The target is an SRPBCC family protein.

Target sequence: MTYDLIDEAVVDAPPAEVWDALLAEFRGGARWWVPANTFATTSGAPDQVGGRVAVTVHTKGADKGGLKLRFTARTTAVDPGRRLDIEYVDGVFRGPSSFVLDPVDGGRRTRIGMHFQGRPHGWLKVLAKVADIGGEHSRATSAAFTALGGVLAGERA

Starting minibinder sequence: MTLRERKIKFWELIQQYDEAGELTHKTVVAALKEAFGDSPMWAEFQEDIREAEAEFEDVEEFEAIIAQFSKEKVDAELARLRAQ

This is the structural model for those sequences.
């Protein structure tokens, strides 16, 4: 099964600010995608072709112990401030994904979107037949973009 | 049995194993077999299990995935399936 999910939100910040917040999170900022996900750049940079970002999914929060779900994304293309293309290369996902930032309202706001075209791998492939992994991914992505909007609005307040 | 009913049965078995302190890779596979073993889907499950076992010699990844299914998430999934 290969997913084809698009999740979008409008964030009250210019694309440059949204882009910087996205990259900062992928470098390990743990600022707005927590408590569900943390990220660590393990090779290169997230905005560099060939850069690698390890993703950890937390059911009980980052500090609660237990086993964690992990996968790795590798950057395949970058249009700075506009688009980040990745592919999942290790762990429980394979396949491509992208983040797209479009200016709206004269560049005062941004439509951030994720096009998730991944597929489950390994044991997640087995469990994807009984669990709604796509729905969970869309809900988690939408919640993250809402949290991003809240953080960036707080910086201006 | 419908696909929806088989998923409900699977998640009910997961809930029972978790409450008994017996939720492991073996009991998850047993729950899959009990829910889907007489379904046309069972051959596909077996192929995917075989592939996962061949790539991941120990079961740590599988148990990490199972650990994501908290009681709250299992309850929510059952509620979602029952409401369809």
């Amino acid at each position: 099964m290969t997913y084809d999910l698009i999740d979008e939100a409008v964030v009250d910040a210019p694309p440059a600010e949204v882009w910087d917040a996205l990259l900062a999170e992928f470098r390990g900022g743990a600022r707005w995608w927590v408590p569900a996900n943390t990220f660590a750049t393990t090779s290169g940079a997230p905005d560099q072709v060939g850069g690698r970002v390890a993703v950890t999914v937390h059911t009980k929060g980052a500090d609660k112990g237990g086993l964690k779900l992990r996968f790795t994304a590798r950057t395949t293309a970058v249009d700075p401030g506009r688009r980040l293309d990745i592919e999942y290369v290790d762990g429980v996902f394979r396949g491509p994904s992208s983040f797209v930032l479009d200016p709206v309202d004269g560049g005062r706001r941004t439509r951030i979107g994720m096009h998730f075209q991944g597929r489950p791998h390994g044991w997640l492939k087995v469990l994807a037949k009984v669990a709604d992994i796509g729905g969970e991914h869309s809900r988690a992505t939408s919640a993250a973009f809402t949290a991003l909007g809240g953080v960036l609005a707080g910086e201006r307040a | 049995m419908t696909l929806r009913e088989r998923k409900i049965k699977f998640w009910e078995l997961i809930q029972q194993y978790d409450e008994a302190g017996e939720l492991t890779h073996k009991t998850v596979v047993a729950a899959l077999k009990e829910a889907f073993g007489d379904s046309p889907m069972w051959a596909e499950f077996q192929e995917d299990i075989r592939e996962a076992e061949a790539e991941f010699e120990d079961v740590e990844e599988f148990e990490a995935i199972i650990a994501q299914f908290s009681k709250e998430k299992v309850d929510a999934e059952l509620a979602r399936l029952r409401a369809q």

All structures and binding outcomes described here come from computation, and none has been measured.

Q: What does K7N/E51K do to the starting design, which serves as the first template?

A: It is predicted to be neutral, and the template stays. Binder Lys7, in helix 1, rests against target Val130, whereas the shorter asparagine only grazes Lys129 and Val130. In helix 3, reversing the charge of Glu51 removes its salt bridge to target Lys125. Neither original contact seems essential.

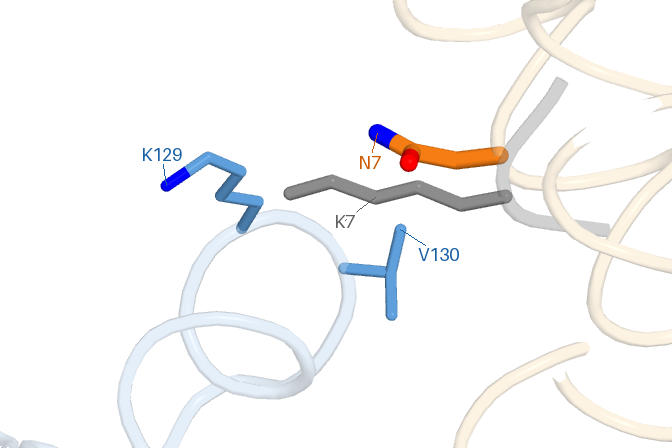
K7N beside target Lys129 and Val130, with the old side chain in gray, the new one in orange and target residues in blue. The close-ups each come from a single predicted structure, whose polar contacts are dashed; the discussion ignores those that don't recur across predictions.

Q: How does E53W/E63V compare with the template?

A: Predicted affinity is about the same, so neither mutation is kept. Binder Glu53, in helix 3, lies against target Trp123, but tryptophan finds no lasting contact there. Valine in helix 4 gives up Glu63's faint touch on target Leu67. Adding hydrophobic side chains does not by itself add interface.

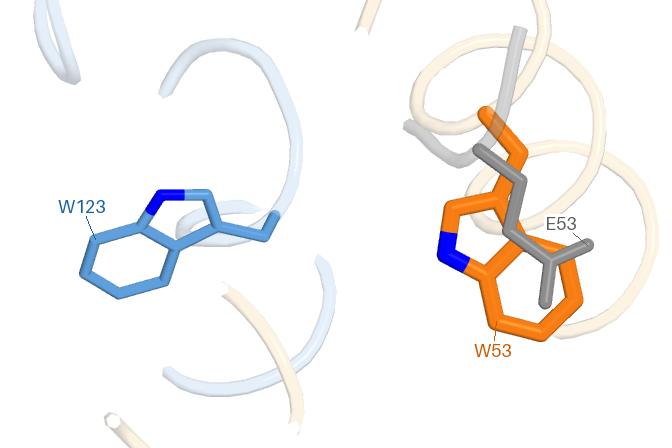
E53W with target Trp123.

Q: Helix 2 of the binder receives L32F/F36Y. What follows?

A: The variant underperforms in silico and is dropped. Both positions still meet target Val130, and Phe32 also reaches Val126. However, binder Phe45 loses its hold on both valines, and Trp11 leaves target Ala131. The larger side chains may crowd a hydrophobic cluster that already fits.

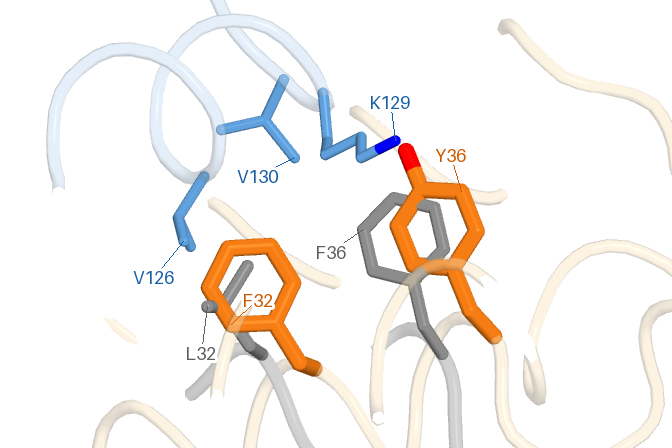
L32F and F36Y with target Val126, Lys129 and Val130.

Q: What happens when two binder alanines grow, in A52V/A64Y?

A: Predicted affinity falls, and the template stands. Valine in helix 3 keeps Ala52's contacts with target Gly122 and Trp123, but nearby binder residues Ile49 and Glu53 lose theirs with Val126 and Trp123, respectively. In helix 4, tyrosine forfeits Ala64's contact with target Leu67. Extra bulk at either site could be responsible.

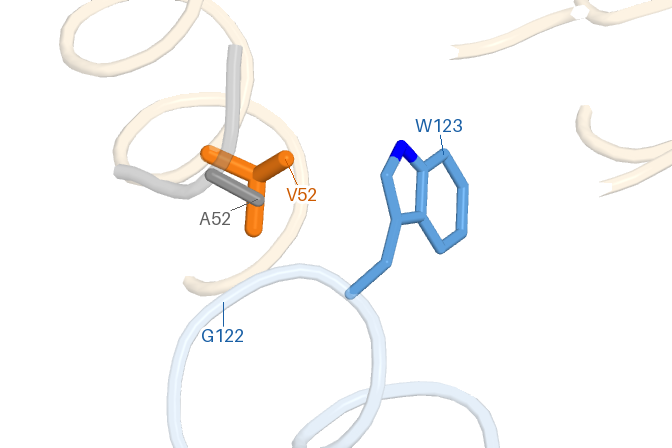
A52V with target Gly122 and Trp123.

Q: Does E60K/F62L, in helix 4, alter predicted binding?

A: Not appreciably, and the template is retained. Leucine covers target Trp123 and Leu127 just as binder Phe62 does, suggesting that a nonpolar side chain suffices without an aromatic ring. Glu60 only brushes target Leu67, so little is lost when lysine makes no contact.

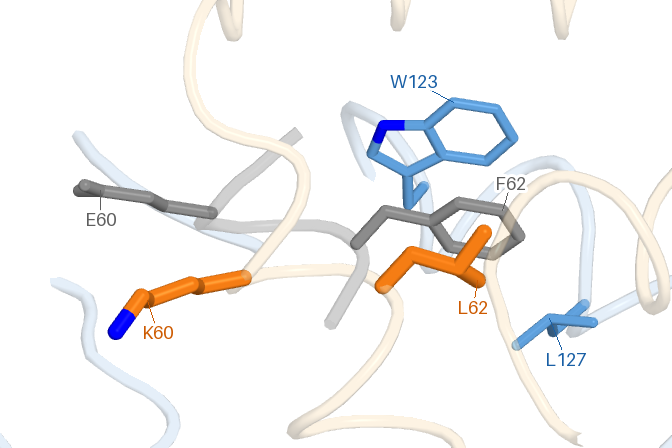
F62L and E60K with target Trp123 and Leu127.

Q: How does the binder fare with E44G/A52V/F56V?

A: It is predicted to bind worse, so the mutations are discarded. In the loop after helix 3, Phe56 lies over target His121 and Gly122, which valine fails to reach. Val52 keeps target Trp123 but loses Gly122, and binder Glu55 loses its salt bridge to target Arg94. Position 44 skims target Lys129 either way, though glycine may destabilize helix 3. The trial cannot separate these effects.

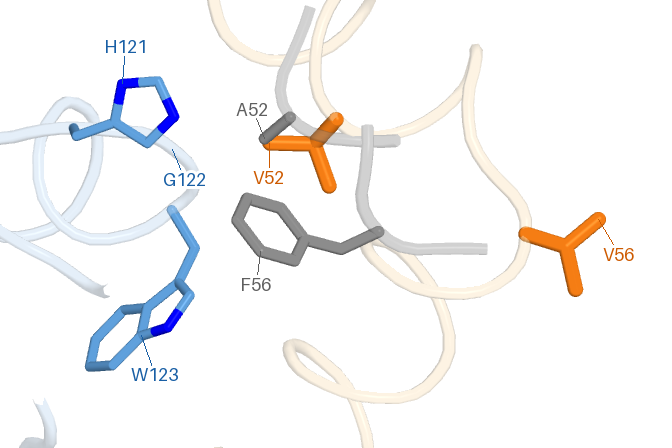
A52V and F56V with target His121, Gly122 and Trp123.

Q: What is the effect of F36H/E55I?

A: It is predicted to be strongly deleterious and is rejected. No reliable binding arrangement emerges, so only the old contacts offer clues. Binder Phe36 sits on target Val130, a nonpolar partner less suited to histidine. Glu55, in helix 3, forms a salt bridge with target Arg94 and a hydrogen bond with His121, and an isoleucine side chain can make neither.

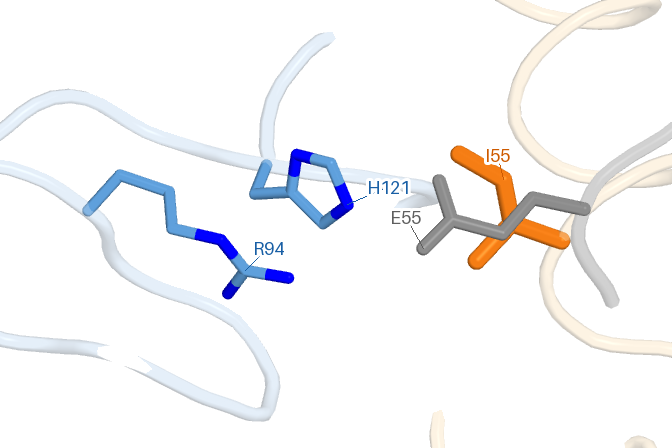
E55I with target Arg94 and His121.

Q: The next trial combines L32G/D48W/E63Q. How does it compare?

A: Predicted affinity falls sharply, with the binder's placement left uncertain, and the template remains. Glycine removes the binder side chain that meets target Val130 and may loosen helix 2. Tryptophan in helix 3 cannot replace Asp48's salt bridges to target Lys125 and Lys129. Glu63 hardly touches the target, making the other two mutations likelier causes.

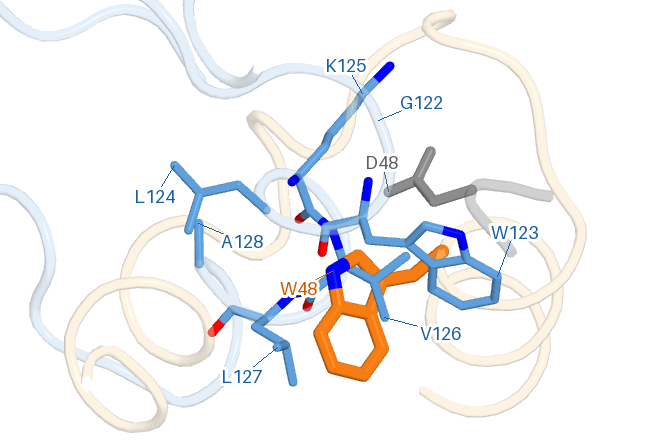
D48W, with the variant laid onto the template's pose, beside target residues Gly122 to Ala128.

Q: What comes of K7F/F62Y?

A: This pair underperforms in silico and is set aside. Binder Phe7 contacts target Val130, as lysine does. Tyr62 keeps target Trp123 but loses Leu127, while binder Glu61 leaves target Val92. Since leucine is tolerated at position 62, tyrosine's hydroxyl may be unwelcome in this nonpolar patch, although K7F could also contribute.

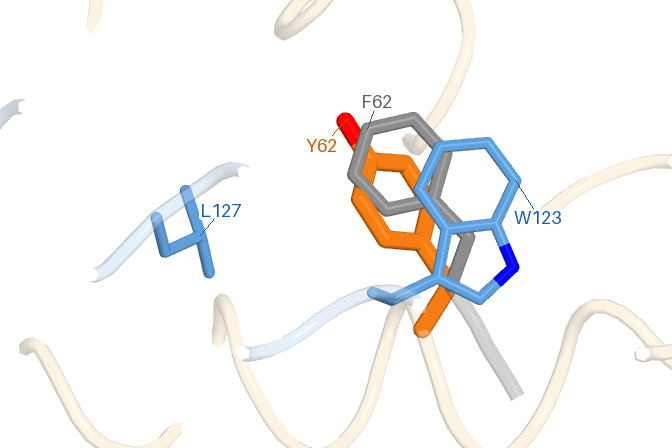
F62Y with target Trp123 and Leu127.

Q: How does E51I/Q68N affect the design?

A: It is predicted to be neutral and is not adopted. Binder position 51 again gives up its salt bridge to target Lys125 without evident cost. In helix 4, Gln68 contacts target Thr59 and Leu69, whereas asparagine just brushes Thr59. Binder Phe69 gains target Ile133, perhaps compensating.

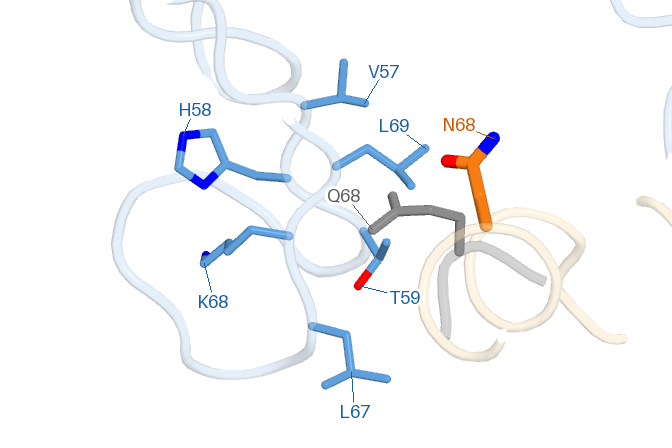
Q68N with target Thr59, Leu67, Leu69 and their neighbors.

Q: What do the predictions make of F45Y/A52E/E60K?

A: The variant is predicted to bind far worse, leaving the template in place. Binder Phe45, in helix 3, spans target Val126, Lys129 and Val130, but tyrosine retains only Lys129, and the binder shifts. Glu52 adds a hydrogen bond to the backbone of target Trp123 and a salt bridge to Lys125, while Lys60 again makes no contact. The new polar interactions apparently cannot offset the lost hydrophobic packing.

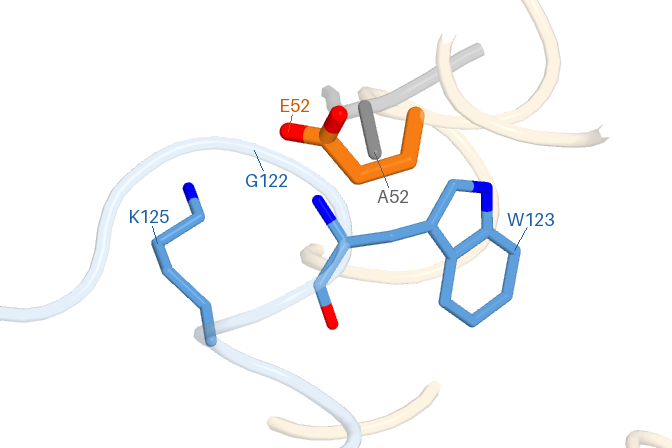
A52E with target Gly122, Trp123 and Lys125.

Q: H25Y/A30K/D75K changes two positions in helix 2 and one in helix 4. What is the result?

A: Predicted affinity rises, and this variant becomes the template. None of the original residues holds a steady target contact, and neither do the new lysines, but Tyr25 reaches target Trp123. The binder also repositions: Trp11 and Gln68 gain target Leu127, Glu77 gains Ala131, and Glu55 loses its salt bridge to target Arg94. The new seating may explain the gain, though no single mutation can be credited.

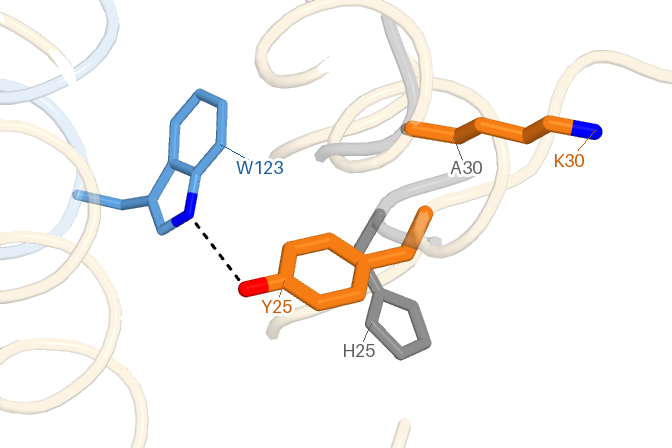
H25Y and A30K with target Trp123.

Q: On this template, what does E44A/I49F/E77M do?

A: It performs about equally in silico and is not carried forward. In helix 3, Ala44 still grazes target Lys129, and Phe49 adds Trp123 to isoleucine's contact with Val126. In helix 4, Met77 keeps target Ala131 and removes a like charge near Glu136, but sacrifices a hydrogen bond to the Asp132 backbone. Binder Gln68 and Phe69 also lose target Leu127, so gains and losses may cancel.

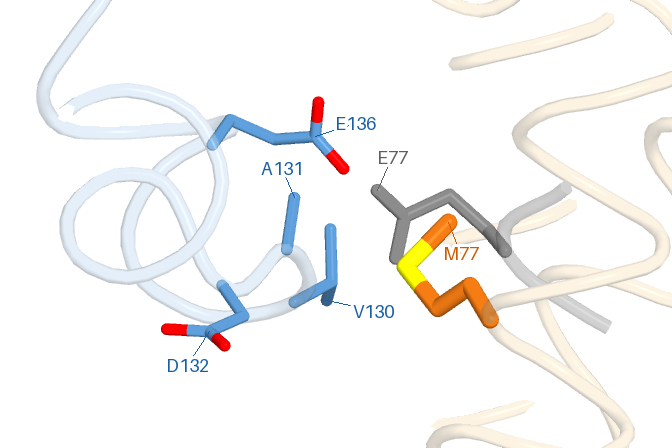
E77M with target Val130, Ala131, Asp132 and Glu136.

Q: How do the conservative mutations R50K/I66M fare?

A: They are predicted to be deleterious, and the template is unchanged. Neither binder position, in helices 3 and 4 respectively, steadily touches the target before or after. The contacts do not explain this result.

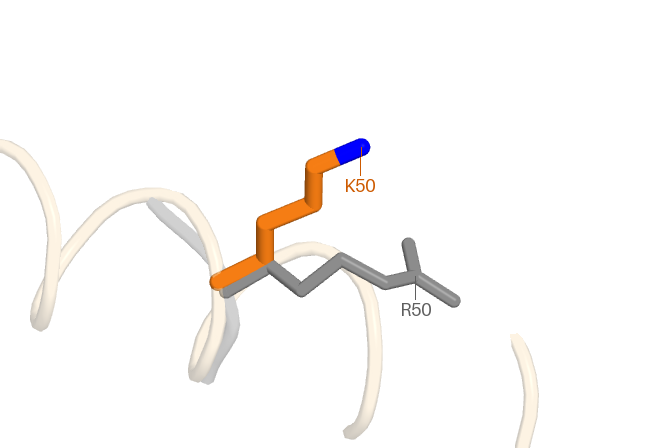
R50K, with no target residue close enough to be drawn.

Q: What happens with A64Q/A67N/Q68H, clustered in helix 4?

A: The design is predicted to bind worse and is dropped. Binder Gln64 meets target Leu67 more fully than alanine does, Asn67 trades that leucine for Gly66, and His68 adds Thr59 to glutamine's contacts with Leu67 and Leu127. Farther away, binder Trp11 loses target Leu127 and Tyr25 loses Trp123. Whether those losses cause the decline is unclear, but the extra local contacts bring no net benefit.

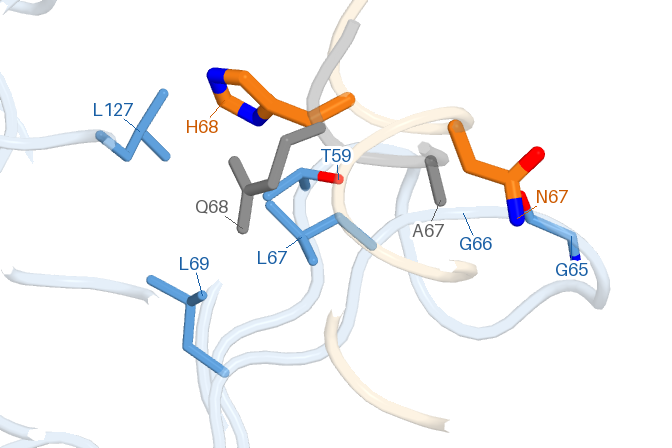
Q68H and A67N with target Thr59, Gly66, Leu67 and Leu127.

Q: What does A43E/A67V do to the template?

A: It outperforms the template in silico and replaces it. Binder position 43, in helix 3, has no lasting target contact either way, and Val67 gives up alanine's contact with target Leu67. Elsewhere, binder Glu44 gains target Lys129, Asp48 gains Val126 and Phe62 gains Trp123. The benefit is presumably indirect. Tyr25 and Trp11 lose the same contacts as in the previous trial, so those contacts appear dispensable.

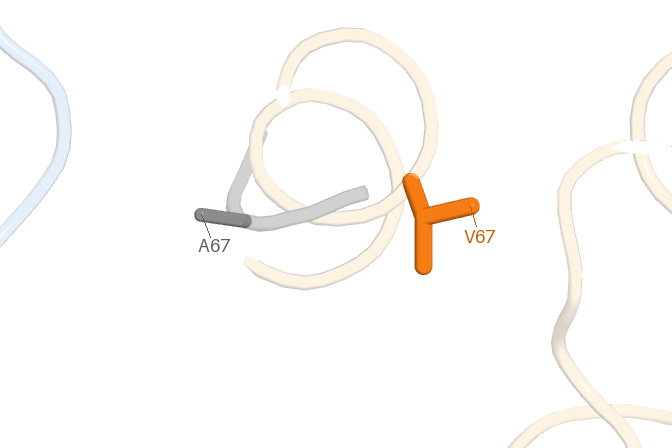
A67V, with the old binder laid onto the new pose and no target residue close enough to be drawn.

Q: How does F45Y/F69L/E72R compare with the updated template?

A: Predicted affinity falls steeply, and the mutations are rejected. Binder Tyr45 again loses target Val126 and Val130. In helix 4, Phe69 nestles among target Leu67, Trp123, Leu124, Leu127, Ala131 and Ile133, of which leucine reaches only Trp123 and Leu127. Arg72 still hydrogen-bonds to target Thr59, but lacks Glu72's bond to the Leu67 backbone and brings positive charge close to Lys60. Each mutation plausibly contributes.

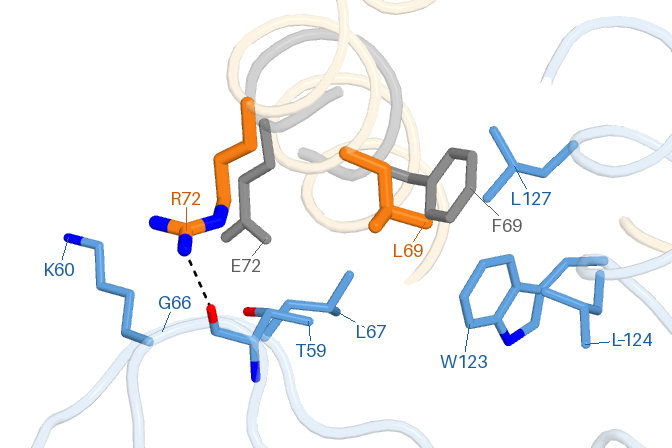
F69L and E72R with target Thr59, Lys60, Gly66, Leu67, Trp123, Leu124 and Leu127.

The best design overall carries H25Y/A30K/A43E/A67V/D75K. It is predicted to bind far better than the starting design, with a confidently modelled interface.

Final sequence: MTLRERKIKFWELIQQYDEAGELTYKTVVKALKEAFGDSPMWEEFQEDIREAEAEFEDVEEFEAIIVQFSKEKVKAELARLRAQ

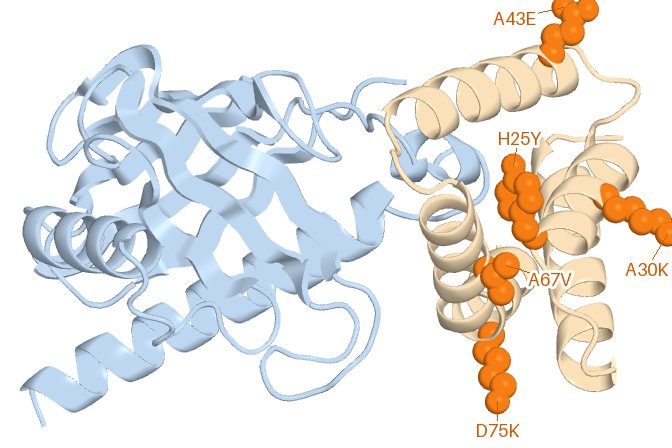
The final complex, with the target in pale blue, the binder in pale orange and side chains that differ from the start as orange spheres.

For this target, the predictions favor a close hydrophobic fit around the stretch from Trp123 to Ile133. Binder Phe10, Trp11, Phe36 and Phe45 surround target Val130, with Lys7 and Trp11 hydrogen-bonding to the nearby backbone. Ile49, Phe62, Ile65 and Ile66 cover the patch around target Trp123 and Val126, and Phe69 fills the space between Leu67, Leu127 and Ile133. Phenylalanine looks preferable at positions 45 and 69, a small residue at 52, and a nonpolar one at 62.

Around that core, the predictions favor binder Asp48 between target Lys125 and Lys129, Glu55 beside His121, and Glu72 beside Thr59 and Lys60. Binder Lys73 and Arg80 pair with target Glu136 and Asp132, although neither is varied here. Glu51's salt bridge appears optional.

Variants that put polar groups at binder positions 36, 45 or 62, change the size of Leu32, enlarge Ala52 or Ala64, or remove the acid at 48, 55 or 72 all underperform in silico, though always with other mutations present. Both predicted gains come from positions that make no steady target contact in the final design, so the predictions favor preserving the core while exploring the residues around it.